User: How can a small helical protein cover a surface that mixes greasy side chains with charged groups and exposed loop backbone? The target is ribosomal RNA large subunit methyltransferase H from Veillonellaceae, possibly one domain of it, and the binder is a 78-residue minibinder.

Target sequence: MKYHIITIGKIKEAYLTAGMNEFLKRMKPFAQVEITVLAEEKMPARPSPAEKMQVLEKEGAKMSAHIRDTSYIYALDVQGRLLSSECLAAQMEEKSVHGYSEFTFIIGGPFGLAESVRTRAHQCISFGRMTFTHQMMRLLLLEQLYRVNKIQRHEPYHW

Starting binder: HNAKLLRDFRADFDREIRQIEAALDEVERKYRRERRYDGGGNRRARRRAAEDIRELAELLARLRQLADFLYRMFAAKQ

Computed backbone of the complex, before any changes:
Amino acid sequence: MKYHIITIGKIKEAYLTAGMNEFLKRMKPFAQVEITVLAEEKMPARPSPAEKMQVLEKEGAKMSAHIRDTSYIYALDVQGRLLSSECLAAQMEEKSVHGYSEFTFIIGGPFGLAESVRTRAHQCISFGRMTFTHQMMRLLLLEQLYRVNKIQRHEPYHW
Amino acid sequence: HNAKLLRDFRADFDREIRQIEAALDEVERKYRRERRYDGGGNRRARRRAAEDIRELAELLARLRQLADFLYRMFAAKQ
């Protein structure tokens, strides 16, 4: 299974890096994980709504340039569809049978996701209606992908 | 040592967990209020609140499980 995570901004907390590295290590037998980290776009100090949209769309264009046409694309968005680990596992298995060999997960920056990115994605999904930092979302996604692999392999989820 | 990792982890995760707990408490209070006033005109509101309670409870459980994993991982590494 191939996962591609497209995200904005460097991780600044050592515990997040350590947690992500542990899940990446545990996933090595099951999957290839590629993480593309893009620079945050600068937001003006007191941006108008039009300026905010321009910054978001510039950020979104950079993200979209990294998307491969052969991948199935999930955008992580607080207003997206809430999916259980079981539902996500079943969806990804179905998409793999139907010819997708790669799954792309898009995590927006602190200002959210551009509408063009949401439209480009096959599905927008959510981990909950609460806003997490985009850095913490990376850890949550990796934990979710590890859980999905355990479900697909009919293995117990143990720590 | 891992003391700094544990301190930073706890600061961030405790804040997120408390925010979800507060949101859950608020929705539960709203659910109790709507139940008391009658199920008639507020059935949609009660159903929405029940769905929110379920979603927040599931998120809280998963976040607590992840927090426990990180805690054990950092403790095991010294």
């Amino acid at each position: 299974m191939k996962y591609h995570i497209i995200t904005i901004g460097k991780i600044k907390e050592a515990y997040l890096t350590a947690g992500m590295n542990e899940f990446l290590k545990r996933m090595k037998p099951f999957a290839q994980v590629e993480i593309t980290v893009l620079a945050e776009e600068k937001m003006p100090a007191r941006p108008s709504p039009a300026e905010k949209m321009q910054v978001l769309e510039k950020e979104g264009a950079k993200m979209s340039a990294h998307i491969r046409d052969t991948s199935y694309i999930y955008a992580l968005d607080v207003q997206g569809r809430l999916l259980s680990s079981e539902c996500l596992a079943a969806q990804m298995e179905e998409k793999s049978v139907h010819g997708y060999s790669e799954f792309t997960f898009i995590i927006g920056g602190p200002f959210g996701l551009a509408e063009s990115v949401r439209t480009r994605a096959h599905q927008c999904i959510s981990f909950g209606r609460m806003t997490f930092t985009h850095q913490m979302m990376r850890l949550l996604l990796l934990e979710q992908l590890y859980r999905v692999n355990k479900i697909q392999r009919h293995e117990p989820y143990h720590w | 040592h891992n003391a700094k990792l544990l301190r930073d982890f706890r600061a961030d995760f405790d804040r997120e967990i408390r925010q979800i707990e507060a949101a859950l408490d608020e929705v539960e209070r709203k659910y109790r209020r709507e139940r008391r006033y009658d199920g008639g005109g507020n059935r949609r509101a009660r159903r929405r609140a029940a769905e929110d309670i379920r979603e927040l409870a599931e998120l809280l459980a998963r976040l607590r499980q992840l927090a426990d994993f990180l805690y054990r991982m950092f403790a095991a590494k010294q």

Advisor: It has to bury the nonpolar patches without leaving polar groups cut off from both water and partners. All the structures and binding effects discussed here are computed, not measured.

The binder starts with two helices against the site. Helix 1 runs from the target's Tyr15 to a loop carrying Met130 and Phe132. Helix 2 returns from that loop, past the target's Glu143, Leu139 and Phe23, to Tyr15 again. Each design is compared with the working design, meaning the best so far.

User: What does D8K+L66F+M73F do?

Advisor: It ranks lower than the start. The binder's Asp8 lies against the target's Tyr15, near the like charge of Glu13. On helix 2, Leu66 meets the target's Phe23, Leu139 and Glu143, while Met73 meets its Ala18 and Glu22. The variant has no reliable pose. The two rings may crowd the interface, but no single change can be blamed.

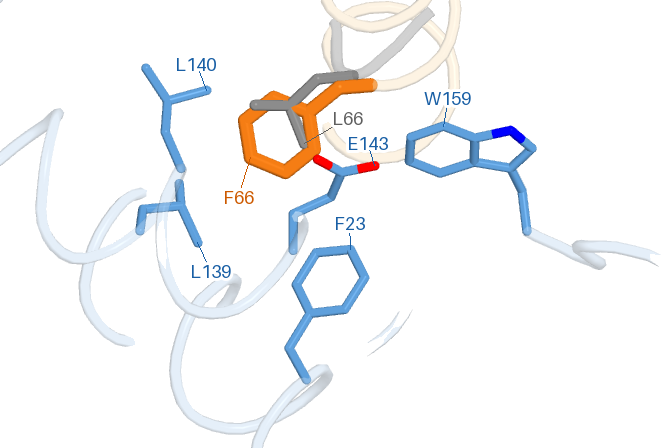
L66F, with the old side chain in gray, the new one in orange, and target residues including Phe23, Leu139 and Glu143 in blue. These views use one predicted model apiece and draw its polar contacts as dashes; the description keeps to bonds found in a majority of the models.

User: And D12E, on helix 1?

Advisor: That is predicted to diminish binding. The binder's Asp12 rests against the target's Tyr15 and hydrogen-bonds to it. Glutamate keeps the packing but loses the bond, and the binder's Glu16 loses touch with the target's Met136. The extra methylene probably carries the carboxylate past its partner.

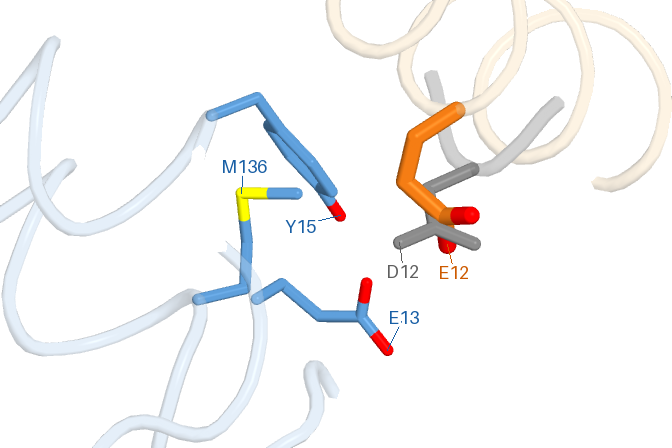
D12E beside the target's Glu13, Tyr15 and Met136.

User: How does L59K fare?

Advisor: It comes out behind in the prediction. Leu59, on binder helix 2, covers the target's Met130 and Phe132, and the lysine variant cannot be placed with confidence. A plausible cost is burying a full charge beside those nonpolar side chains.

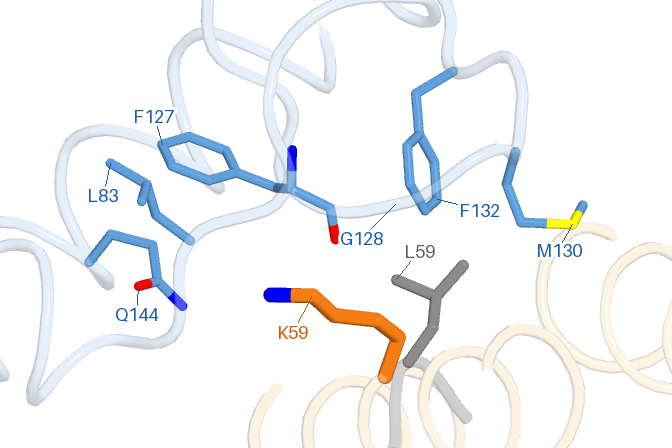
L59K near the target's Phe127, Gly128, Met130 and Phe132.

User: What about L5V+Q65K?

Advisor: The pair ranks lower. The binder's Leu5 touches the target's Ala14 and Tyr15, and its Gln65 hydrogen-bonds to the target's Arg147. Valine has less reach, and lysine might be repelled by the arginine in this setting, but the new pose is uncertain and the two effects cannot be separated.

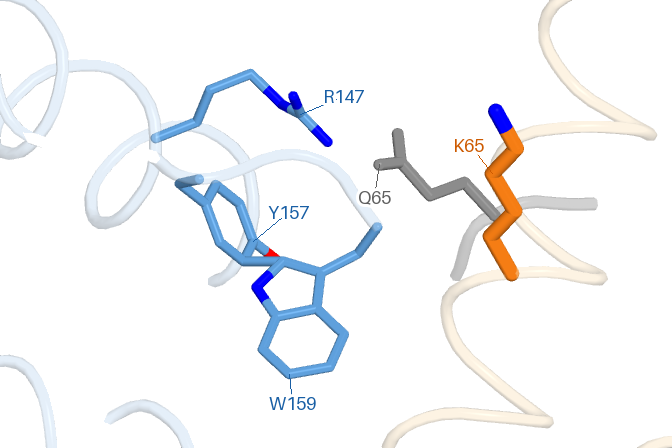
Q65K with the target's Arg147, Tyr157 and Trp159.

User: What happens with A23G?

Advisor: It is expected to reduce affinity. Ala23, on binder helix 1, only grazes the target's Met130, and glycine makes no lasting contact. Since so little contact is lost, glycine's tendency to loosen a helix may matter more.

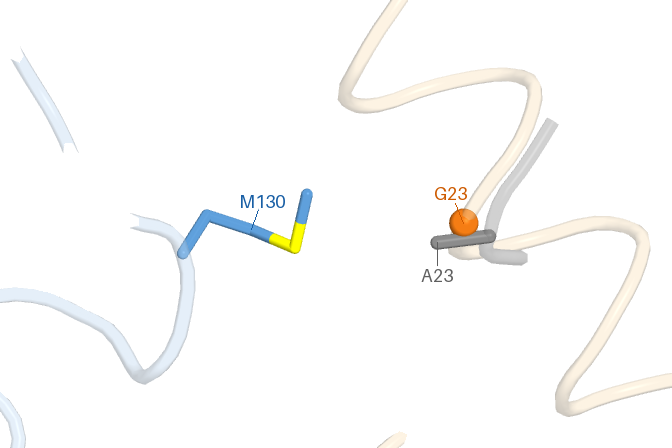
A23G next to the target's Met130.

User: And F74I?

Advisor: This design ranks lower. Phe74, near the end of binder helix 2, spans the target's Tyr15 and Ala18, whereas isoleucine reaches only Tyr15. Elsewhere, the binder's Leu66 trades the target's Glu143 for Trp159, and binder helix 1 loses contacts from Glu16 to Met136 and from Ile20 to Met130. The broad ring may help seat the whole binder.

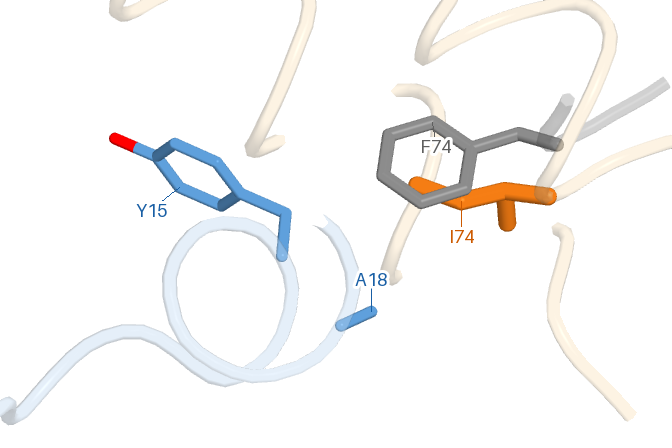
F74I alongside the target's Tyr15 and Ala18.

User: What does L70T do?

Advisor: It is predicted to diminish binding sharply. Leu70, on binder helix 2, only brushes the target's Gly19 and Leu139, and the variant has no dependable pose, so the contacts do not explain the size of the drop. Threonine is small, polar and a poor helix former, and may leave a nonpolar space unfilled.

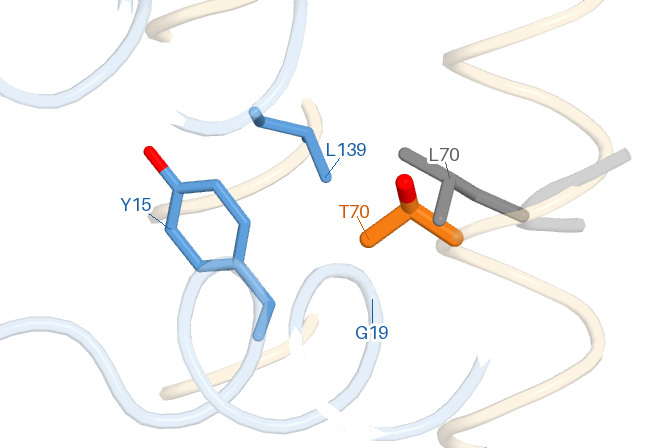
L70T among the target's Tyr15, Gly19 and Leu139.

User: How about D25A+L56I+Q65A?

Advisor: The prediction puts it behind. In the binder, Asp25 has no stable target contact, Leu56 leans on the target's Met130, and Gln65 bonds to the target's Arg147. Alanine cannot make that bond, and isoleucine reshapes the packing surface. Either could matter, but the variant's placement is unresolved.

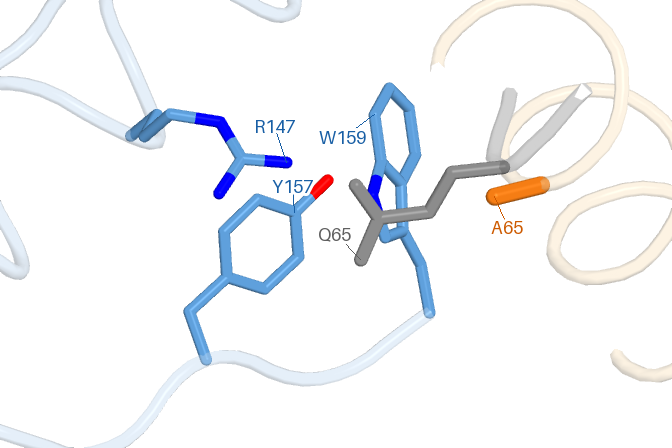
Q65A near the target's Arg147, Tyr157 and Trp159.

User: And F9Q?

Advisor: Reduced affinity is expected. Phe9, on binder helix 1, lies against the target's Tyr15. No trustworthy pose emerges with glutamine, whose flexible amide is probably a poor substitute for a flat, nonpolar ring.

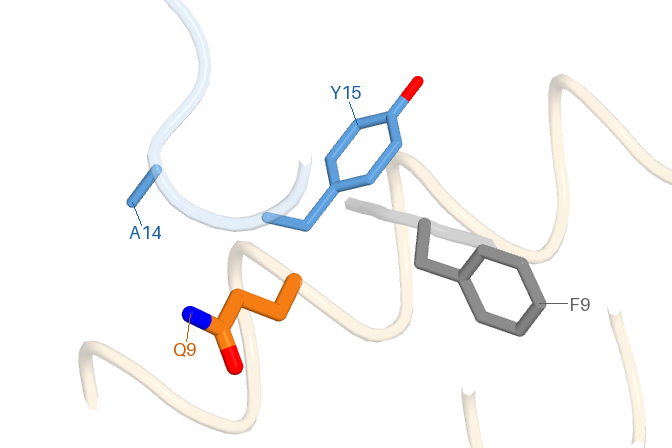
F9Q, laid onto the earlier design's pose, with the target's Ala14 and Tyr15.

User: What comes of A22R+A23G+R62D?

Advisor: It ranks far lower. The binder's Arg62 forms a salt bridge with the target's Glu143 and a hydrogen bond with Gln144, although it also sits near the target's positive Arg147. Aspartate would bring a negative charge toward Glu143. The binder's Ala22 has no steady partner, and A23G already ranks lower alone. Charge reversal is a reasonable suspect, but it is not isolated, and the pose is uncertain.

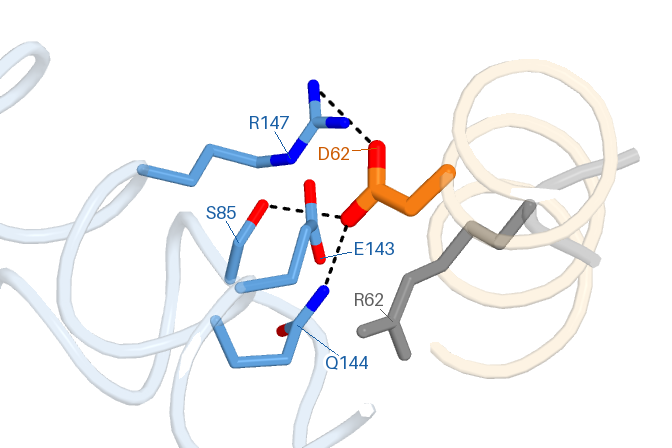
R62D with the target's Ser85, Glu143, Gln144 and Arg147.

User: What about D52A?

Advisor: It ranks higher and replaces the start as the working design. Neither aspartate nor alanine at this spot on binder helix 2 holds a target contact. The binder's Leu66 shifts from the target's Glu143 to Trp159, and its Arg62 loses the bond to Gln144, none of which clearly explains the gain. Alanine may simply stabilize the helix.

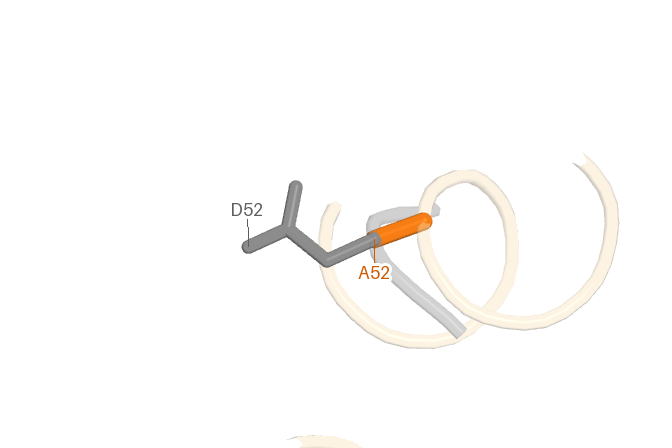
D52A, with no target residue close enough to be drawn.

User: With Ala52 in place, what does L56I do alone?

Advisor: It comes out far behind in the prediction. The binder's Leu56 rests on the target's Met130, and the isoleucine variant finds no convincing pose. The two side chains are isomers, but isoleucine branches closer to the backbone, which may disturb the helix or its packing.

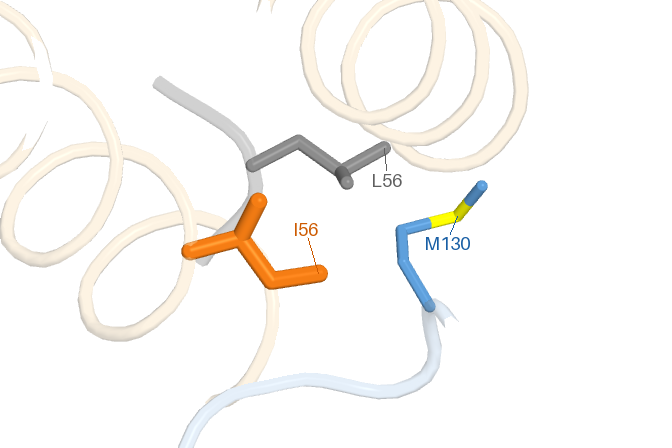
L56I beside the target's Met130.

User: And D8Y+F74V?

Advisor: This pair is expected to reduce affinity greatly. The binder's Asp8 and Phe74 both touch the target's Tyr15, and Phe74 also reaches Ala18. Tyrosine removes a like charge near the target's Glu13 but adds bulk, while valine removes the same ring as F74I. The surroundings of Tyr15 may be disrupted, though there is no reliable pose to confirm it.

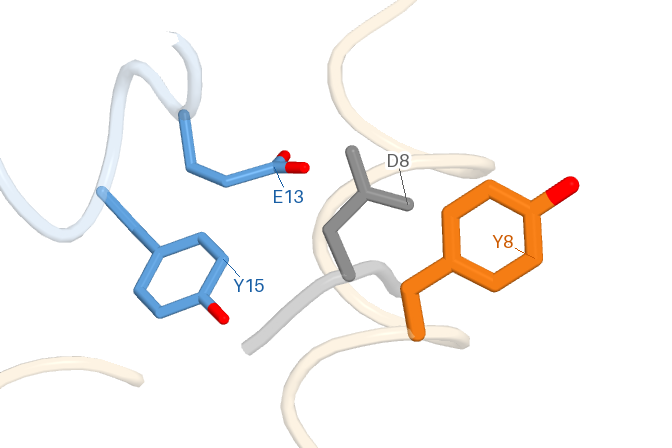
D8Y next to the target's Glu13 and Tyr15.

User: How does L66M+L70Y fare?

Advisor: It ranks about level, so it is not carried forward. The binder's Met66 keeps the target's Leu139 but exchanges Phe23 and Trp159 for Leu140 and Glu143. Where Leu70 made only glancing contact, Tyr70 presses against the target's Tyr15, Gly19 and Leu139 and hydrogen-bonds to the Tyr15 backbone. The binder's Asp12 is no longer close to the target's Glu13, but its Glu16 and Leu56 lose their contacts with Met136 and Met130. Gains and losses may cancel.

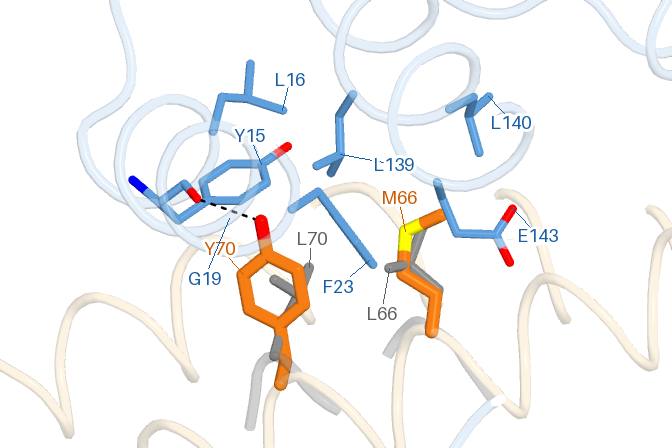
L66M+L70Y among target residues including Tyr15, Gly19, Phe23 and Leu139.

User: What does E16Q+L59Q do?

Advisor: It is predicted to boost binding, and both changes join D52A in the working design. The binder's Glu16 lay against the target's Phe132 and Met136. Gln16 keeps Phe132 and hydrogen-bonds to the backbone of the target's Thr131. The binder's Gln59 retains leucine's packing against the target's Gly128, Met130 and Phe132, and adds bonds to the backbone of Arg129 and Met130.

The binder's Ala23, Leu63 and Leu66 also gain packing with the target's Met130, Phe132 and Leu140, respectively, while its Gln65 and Leu66 let go of Trp159. Neutral amides can both donate and accept hydrogen bonds, which may suit this loop better than the lysine of L59K does. Neither change can be credited alone.

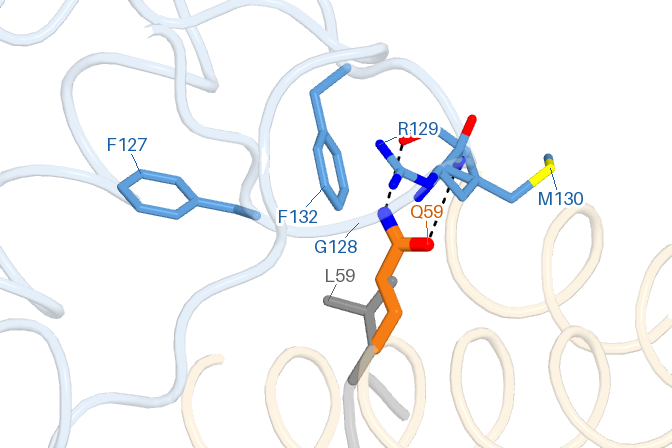
L59Q along the target's Phe127, Gly128, Arg129, Met130 and Phe132.

User: And Q19K+I20M+L63F?

Advisor: That comes out ahead in the prediction, and all three changes enter the working design. On binder helix 1, Gln19 only skimmed the target's Met130, whereas Lys19 hydrogen-bonds to Thr131. Met20 keeps isoleucine's contact with the target's Met130 and adds Phe132. On helix 2, Leu63 reached only the target's Phe132, but Phe63 also covers Met136 and Leu140.

The binder's Gln65 and Leu66 regain the target's Trp159, while its Ala23, Gln59 and Gln65 lose their contacts with Met130, Phe132 and Arg147, respectively. Fuller packing around Phe132 is a likely benefit, though the gain belongs to the set.

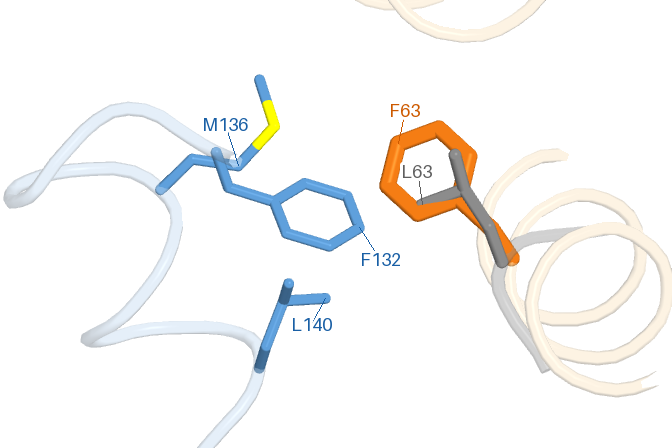
L63F with the target's Phe132, Met136 and Leu140.

User: What does L5V do by itself?

Advisor: Predicted binding is essentially unchanged, and the binder keeps Leu5. Valine still touches the target's Tyr15 but gives up Ala14, so that contact appears dispensable in this working design.

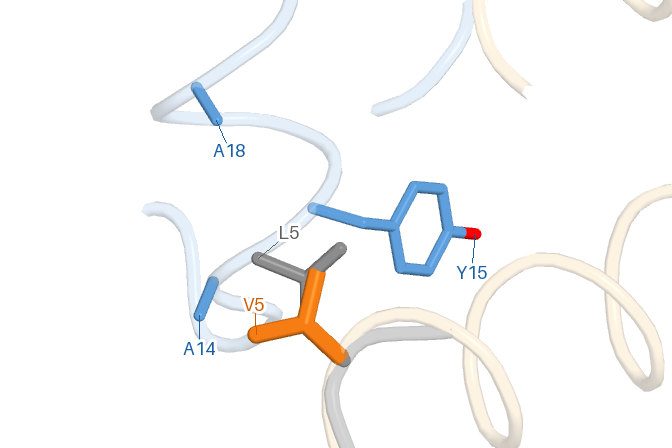
L5V near the target's Ala14, Tyr15 and Ala18.

User: What about E55D+Q65K+K77Q?

Advisor: It ranks about the same and is not adopted. The binder's Glu55 lightly touches the target's Leu82 and the loop from Phe127 to Arg129, while Asp55 grazes only Leu82. The binder's Lys65 lies on the target's Trp159 as glutamine does, and neither residue at position 77 holds a contact. Gln65 has no Arg147 bond to lose here, which may be why lysine is tolerated.

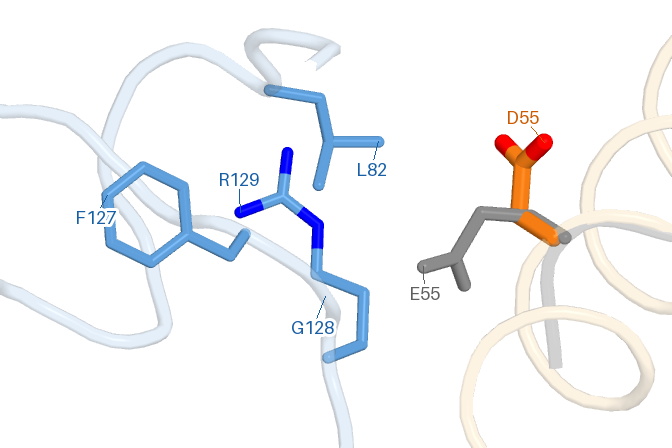
E55D beside the target's Leu82, Phe127, Gly128 and Arg129.

User: Which design is best overall?

Advisor: The one carrying E16Q+Q19K+I20M+D52A+L59Q+L63F. It ranks far higher than the start, and its interface is predicted with confidence.

Its sequence is: HNAKLLRDFRADFDRQIRKMEAALDEVERKYRRERRYDGGGNRRARRRAAEAIRELAEQLARFRQLADFLYRMFAAKQ

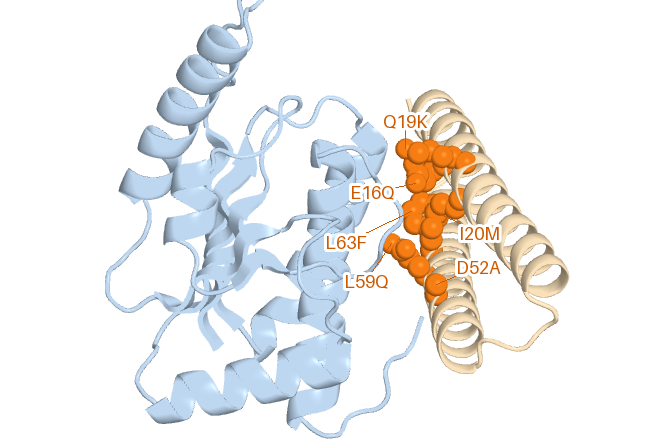
The whole final complex, with the target in pale blue, the binder in pale orange, and side chains that differ from the start as orange spheres.

User: What does this target want from a binder?

Advisor: The predictions favor hydrogen bonds to the target's loop from Arg129 to Thr131, with nonpolar packing alongside. On the binder, that means neutral amides at 16 and 59, a donor such as Lys19, and Met20, Leu56 and Phe63 around the target's Met130 and Phe132, although the new residues among these are assessed only in groups. Around the target's Tyr15, they favor the binder's aromatic Phe9 and Phe74 and the short Asp12, with Phe13 also in contact. The binder's Leu66 and Phe69 cover the target's Phe23 and Trp159, and alanine is preferred to aspartate at 52, away from the interface.

The predictions disfavor glycine at binder position 23, isoleucine at 56, lysine at 59, threonine at 70, a longer acid at 12, and losing the ring at 9 or 74. An acid at 62 is also suspect. Peripheral positions 5, 55, 65 and 77 appear more forgiving in the best design.